Researcher: We have a nanobody designed against a DUF1413 domain-containing protein.

Target: MADVNVLLTQALEEVRKINKDEIFLIKDLFKGYEWNRIPHKDRLLLGVLFIKYINDNDCVIKPIEKNTSKQQRYKKTSNNSARGIIKSNLMK

Starting binder: QVQLQESGGGLVQPGGSLRLSCAASGFTRGILEMGWFRQAPGKEREFVAASFVSIGRTNYADSVKGRFTISTDNAKNTVYLQMNSLNSGDTAVYYCAASLPGNLGRRPEERFDYWGQGTQVTVSS

Numbering runs sequentially along each chain, without an antibody scheme. How does the binder sit?

Modeller: All the structures and binding outcomes here are computed predictions, with nothing measured. CDR2 lies against a target helix: binder Phe52 rests on target Thr9 and Glu13, and binder Ile55 on Thr9. That glutamate also takes a salt bridge from binder Arg57 and a hydrogen bond from binder Asn59. Target Arg16 pairs with Glu33 of CDR1, while binder Arg111 lies against it despite their like charges.

In CDR3, Pro101 meets target Tyr53 and Asn57, Leu104 nestles against target Leu12, Arg16 and Cys59, and Arg106 hydrogen-bonds to target Asn19.

Researcher: The first trial is G105S, at a CDR3 glycine that only grazes target Arg16 and Asn79. What happens?

Modeller: Predicted binding is greatly improved. The serine hydrogen-bonds to the backbone of target Ser81, and binder Glu110 gains a hydrogen bond to target Asn80. A small hydroxyl probably helps fasten CDR3 to this target loop. The variant becomes the template, the best design so far, on which the next edit is made.

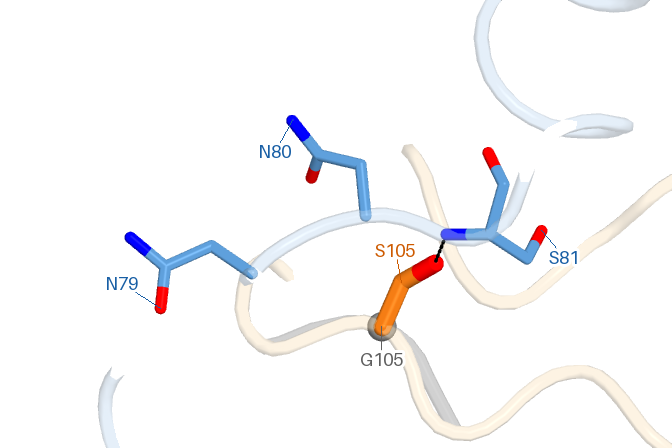
G105S beside target Asn79, Asn80 and Ser81, with the old residue gray, the new side chain orange and target residues blue. Throughout, dashed lines are the polar contacts of just the one model drawn; the text counts only contacts that most of the models share.

Researcher: And G102V? This CDR3 glycine lightly touches target Asn57, Asp58, Cys59 and Ser81.

Modeller: It ranks far worse, so glycine stays. No reliable pose emerges. A branched, nonpolar side chain may suit these largely polar surroundings poorly, or restrict the loop's shape.

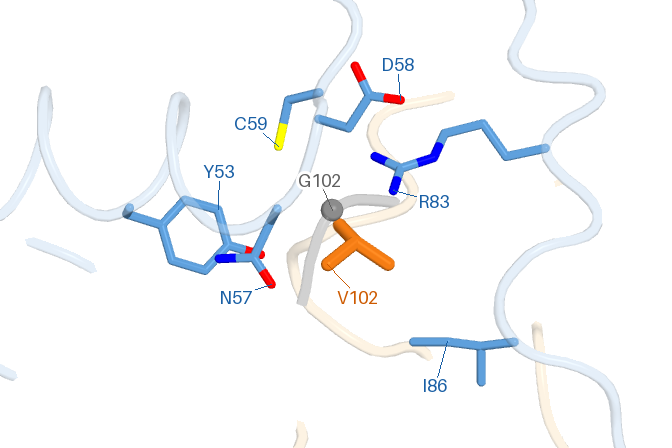
G102V with target Tyr53, Asn57, Asp58, Cys59 and Arg83.

Researcher: D113T changes a CDR3 aspartate that brushes target Arg83, Gly84 and Lys87. How does it fare?

Modeller: It underperforms badly in silico and is dropped, with the binder's placement uncertain. Such faint contacts hardly explain the loss, though the negative charge may matter near the target's arginine and lysine.

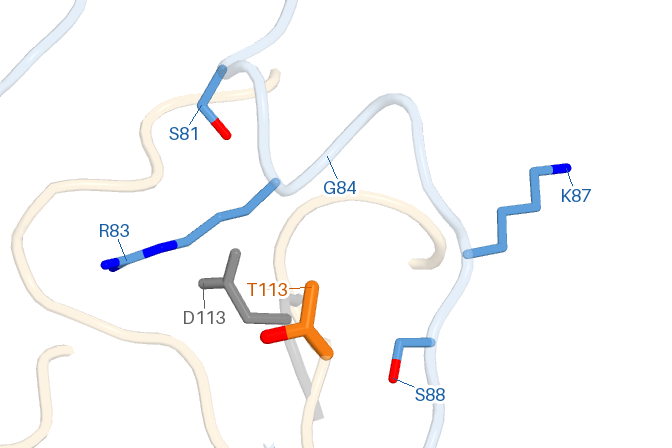
D113T with target Arg83, Gly84 and Lys87.

Researcher: E110R reverses a charge in CDR3, where the glutamate hydrogen-bonds to target Asn80 and leans on target Lys87.

Modeller: Predicted binding is essentially unchanged, and the template keeps glutamate. The arginine lies against target Asn80 and Ile85. One set of contacts seems to substitute for another, suggesting that the sign of the charge matters little here.

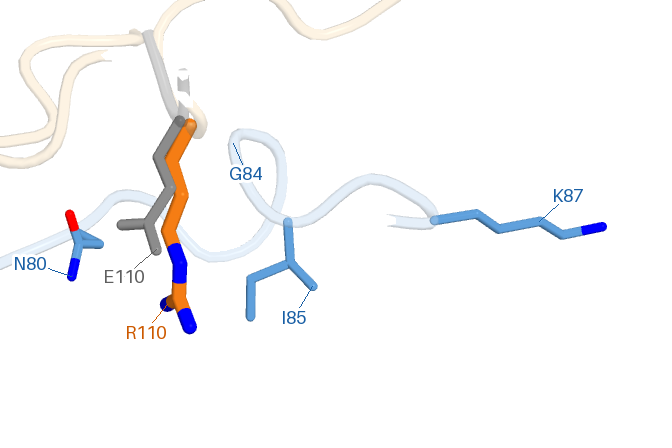
E110R with target Asn80, Gly84, Ile85 and Lys87.

Researcher: What about D113A, at the binder aspartate skirting target Arg83, Gly84 and Lys87?

Modeller: The variant is predicted to bind far more weakly and is set aside. It has no dependable pose. Threonine and alanine both remove the carboxylate, so I suspect that group supports either charge attraction or the conformation of CDR3.

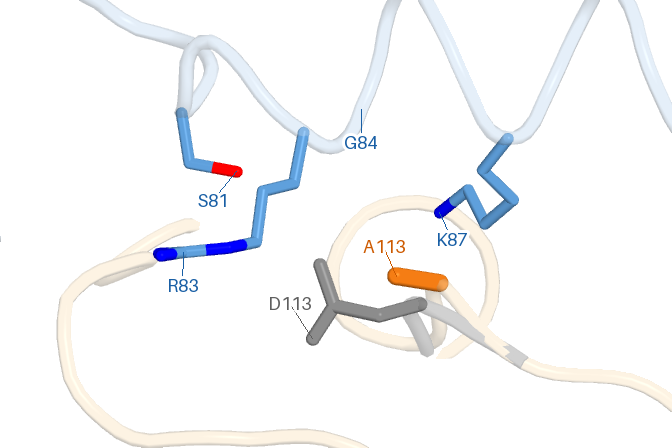
D113A laid onto the template's pose, near target Arg83, Gly84 and Lys87.

Researcher: In CDR2, R57A replaces the arginine that lies along target Glu13 and forms a salt bridge with it.

Modeller: The modelled interface deteriorates sharply, and arginine is retained. The new contacts cannot be trusted, but alanine has neither the reach nor the charge to pair with the glutamate, a likely cause.

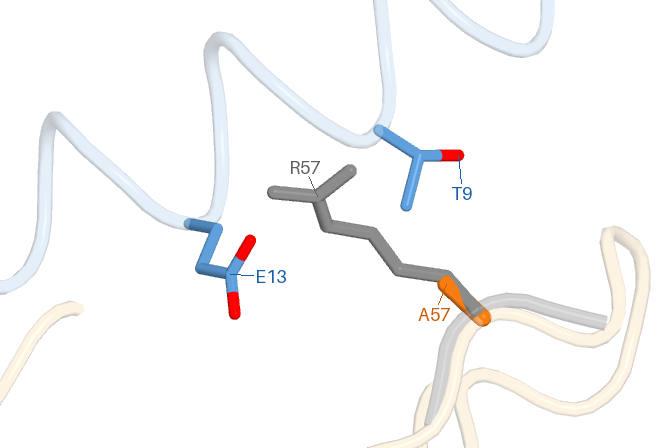
R57A laid onto the template's pose, with target Thr9 and Glu13.

Researcher: G102L returns to the binder glycine bordering target Asn57, Asp58, Cys59 and Ser81. What does leucine do?

Modeller: Predicted binding is greatly reduced, leaving the template as it is. The complex has no convincing arrangement. Leucine branches farther from the backbone than valine, so their shared lack of polar groups looks a better explanation than branching next to the backbone.

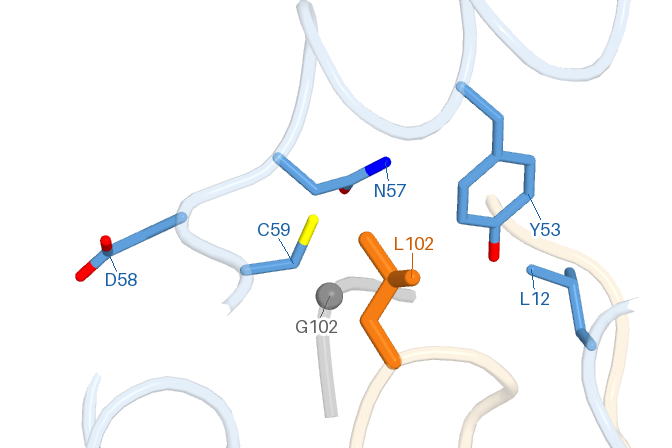
G102L with target Leu12, Tyr53, Asn57, Asp58 and Cys59.

Researcher: S99D puts an acid in CDR3, where serine makes glancing contact with target Arg16.

Modeller: This ranks far worse and is not kept. Without a trustworthy pose, the cause is unclear. Target Arg16 already pairs with binder Glu33, and another carboxylate nearby might repel that glutamate or be costly to bury.

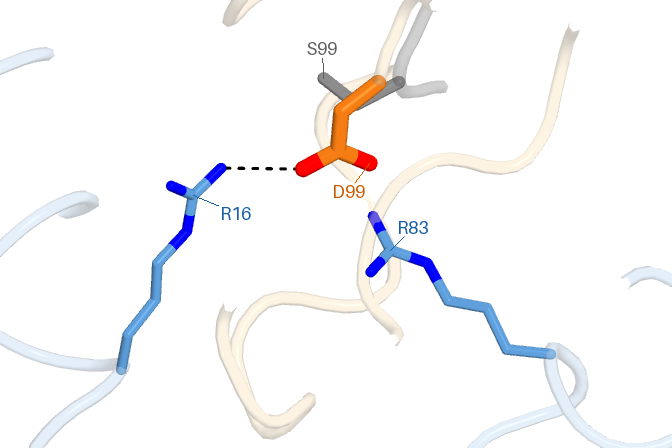
S99D with target Arg16 and Arg83.

Researcher: How about R57N, an amide in place of the binder arginine salt-bridged to target Glu13?

Modeller: It underperforms the template in silico by a wide margin, so arginine remains. The asparagine does hydrogen-bond to Glu13, but binder Asn59 loses its own bond to that residue, and binder Arg106 no longer rests on target Lys17. A short neutral donor apparently cannot replace the long, charged side chain.

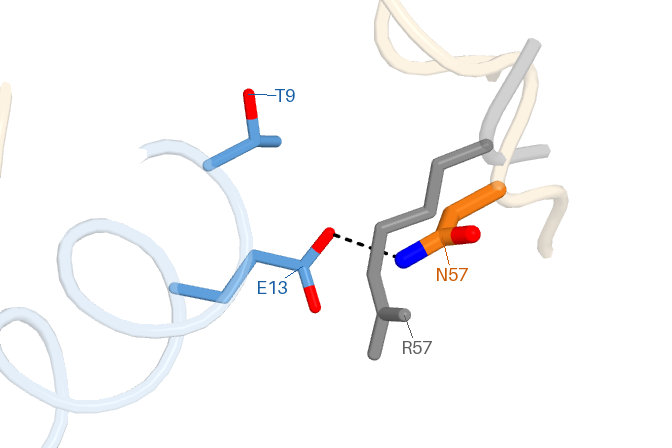
R57N with target Thr9 and Glu13.

Researcher: F52R swaps the CDR2 ring resting on target Thr9 and Glu13 for arginine.

Modeller: Much weaker binding is predicted, and the edit is discarded. The binder has no well-defined position. Although arginine could in principle pair with Glu13, it gives up the aromatic face against the helix and may be repelled by target Arg16.

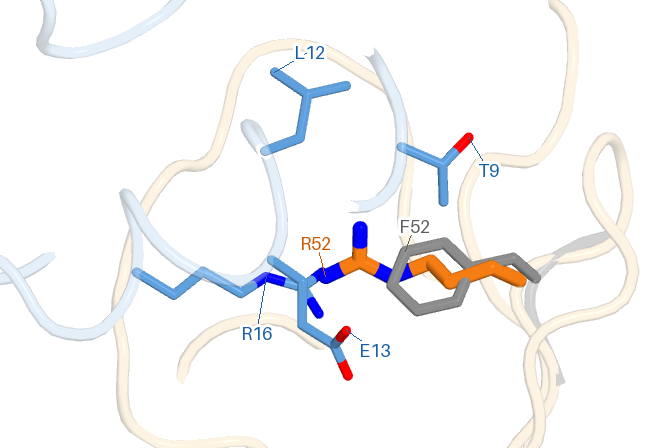
F52R laid onto the template's pose, with target Thr9, Leu12, Glu13 and Arg16.

Researcher: Next is R29K+G102H. Arg29 in CDR1 hydrogen-bonds to the backbone of target Asp56, while binder Gly102 skims target Asn57, Asp58, Cys59 and Ser81.

Modeller: The pair ranks better, and both edits enter the template. Binder Lys29 makes no lasting target contact. Binder His102 fits against target Asn57, Ala82 and Arg83 and hydrogen-bonds to the backbone of target Ser81. Binder Arg106, Glu110 and Tyr114 also gain packing against target Asn19, Asn80 and Lys87, respectively.

So a large residue can fit at position 102, and histidine may suit it by offering a hydrogen bond that valine and leucine cannot. Neither edit appears alone, however, so the gain belongs to the pair.

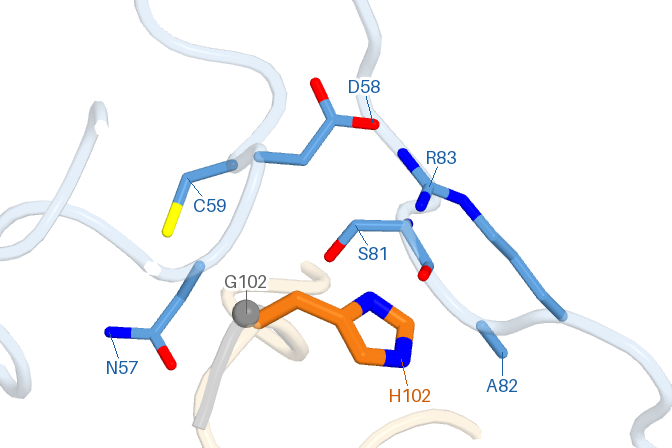
G102H with target Asn57, Ser81, Ala82 and Arg83.

Researcher: P101L alters the neighbouring binder proline, which sits against target Asn57 and hydrogen-bonds through its backbone to target Tyr53.

Modeller: Predicted binding is heavily reduced, so proline stays. No credible pose is available to inspect. Proline's ring restricts the backbone and plausibly holds this stretch of CDR3 in shape for its contacts.

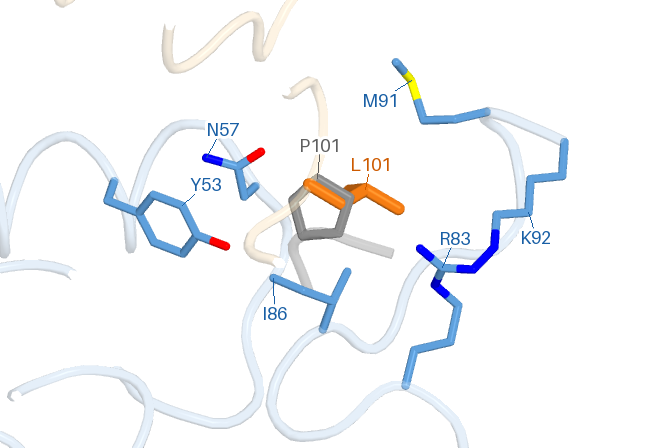
P101L with target Tyr53, Asn57, Arg83 and Ile86.

Researcher: F52Y adds a hydroxyl to the binder ring lying on target Thr9 and Glu13. What follows?

Modeller: The modelled interface improves, and tyrosine is carried forward. It preserves that packing and adds a hydrogen bond to target Arg16, although binder Tyr114 loses contact with target Lys87. The benefit probably comes from reaching a polar partner while keeping the ring in place.

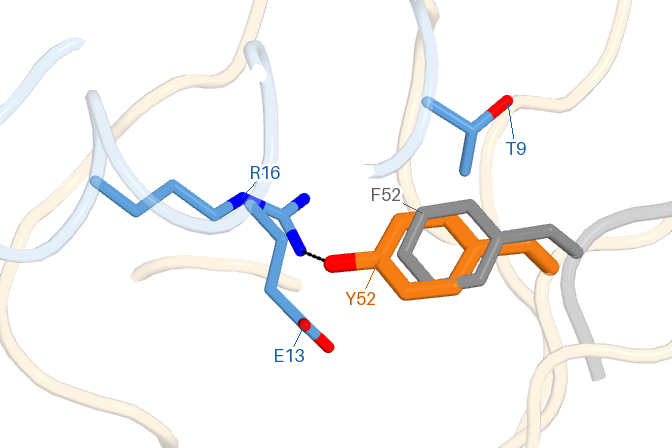
F52Y with target Thr9, Glu13 and Arg16.

Researcher: And N59D, at the CDR2 asparagine that hydrogen-bonds to target Glu13?

Modeller: It ranks worse, and the template keeps asparagine. The aspartate has no stable target contact, and a hydrogen bond from binder Ser99 to target Arg16 disappears too. The likely problem is that a donor becomes a negative charge facing another acid.

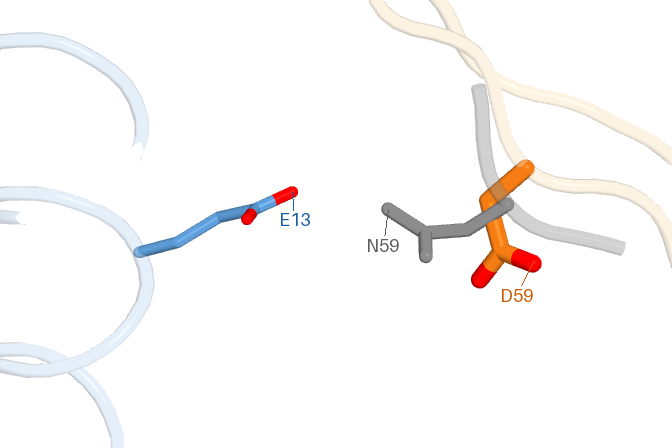
N59D with target Glu13.

Researcher: Consider E33I+D113T. Binder Glu33 forms a salt bridge with target Arg16. In the current template, binder Asp113 touches target Gly84, hydrogen-bonds to the backbone of target Arg83, and shares a backbone-to-backbone bond with target Ile85.

Modeller: Together they are predicted to bind far more weakly, and neither is kept. The pose is unresolved. Losing the salt bridge could contribute, but D113T alone already ranks far worse on an earlier template, so the effect of E33I cannot be separated.

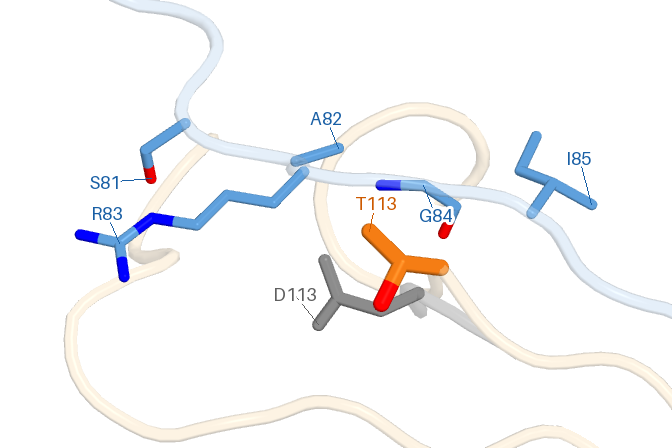
D113T laid onto the template's pose, with target Arg83, Gly84 and Ile85.

Researcher: R57H+R111D changes two binder arginines: one in CDR2 paired with target Glu13, and one in CDR3 lying against the like-charged target Arg16.

Modeller: This combination ranks far worse, and both arginines stay. The predicted arrangement is unreliable. Aspartate might be expected to relieve repulsion, but histidine probably sacrifices the salt bridge, consistent with the other replacements at position 57. What R111D would do alone remains unknown.

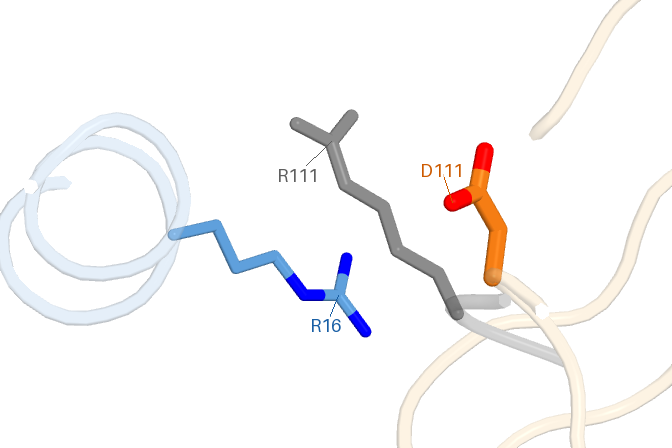
R111D laid onto the template's pose, with target Arg16.

Researcher: What of Y52E? The binder tyrosine covers target Thr9 and Glu13 and hydrogen-bonds to target Arg16.

Modeller: The modelled interface deteriorates severely, so tyrosine is retained. There is no clear pose. Glutamate might attract Arg16, but it removes the ring and brings negative charge near Glu13. Together with F52R, this suggests that the site favors an aromatic surface over either charge.

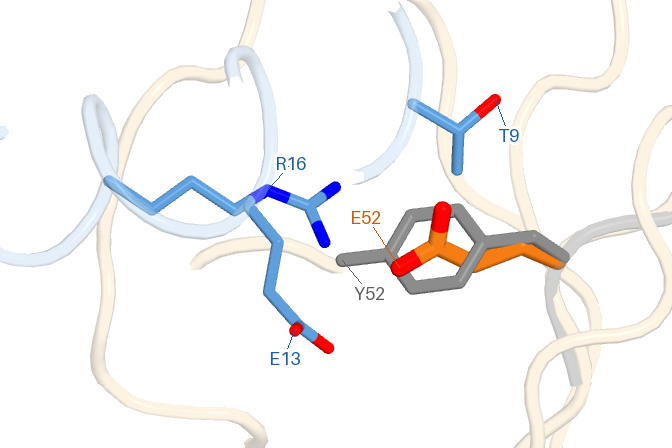
Y52E laid onto the template's pose, with target Thr9, Glu13 and Arg16.

Researcher: Which design is best overall?

Modeller: The one carrying R29K+F52Y+G102H+G105S. It far outperforms the starting design in silico, and its interface is predicted with confidence.

Its sequence: QVQLQESGGGLVQPGGSLRLSCAASGFTKGILEMGWFRQAPGKEREFVAASYVSIGRTNYADSVKGRFTISTDNAKNTVYLQMNSLNSGDTAVYYCAASLPHNLSRRPEERFDYWGQGTQVTVSS

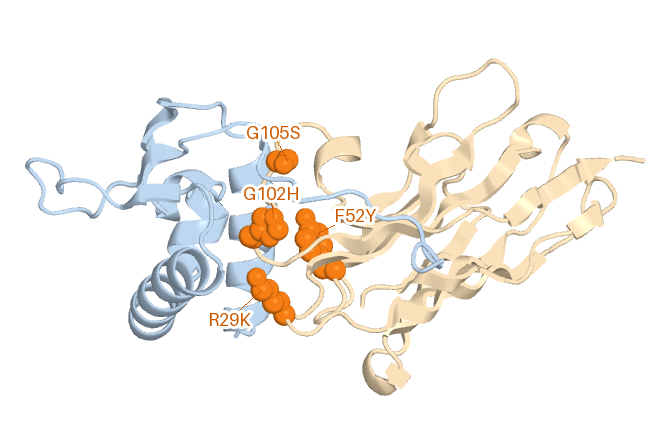
The whole final complex, with the target pale blue, the binder pale orange and the side chains that differ from the start as orange spheres.

Researcher: What does this target want from a binder?

Modeller: Along the target helix bearing Thr9, Glu13 and Arg16, the predictions favor an aromatic ring at binder position 52, preferably tyrosine, with binder Arg57 and Asn59 offering Glu13 a positive charge and a neutral donor. Binder Glu33 pairs with Arg16, and binder Ile55 and Leu104 supply nonpolar packing, though no trial isolates their contributions.

Along the target loop from Asn79 to Ile85, they favor CDR3 residues that hydrogen-bond to its backbone: a small serine at 105, aspartate at 113 and histidine at 102, the last supported only alongside R29K. They also favor keeping binder Pro101, while position 110 accepts glutamate or arginine.

In the binder, the predictions argue against valine or leucine at 102, arginine or glutamate at 52, aspartate at 59 or 99, and shortening Arg57. They also caution against replacing Asp113, even in a pose where its contacts look faint.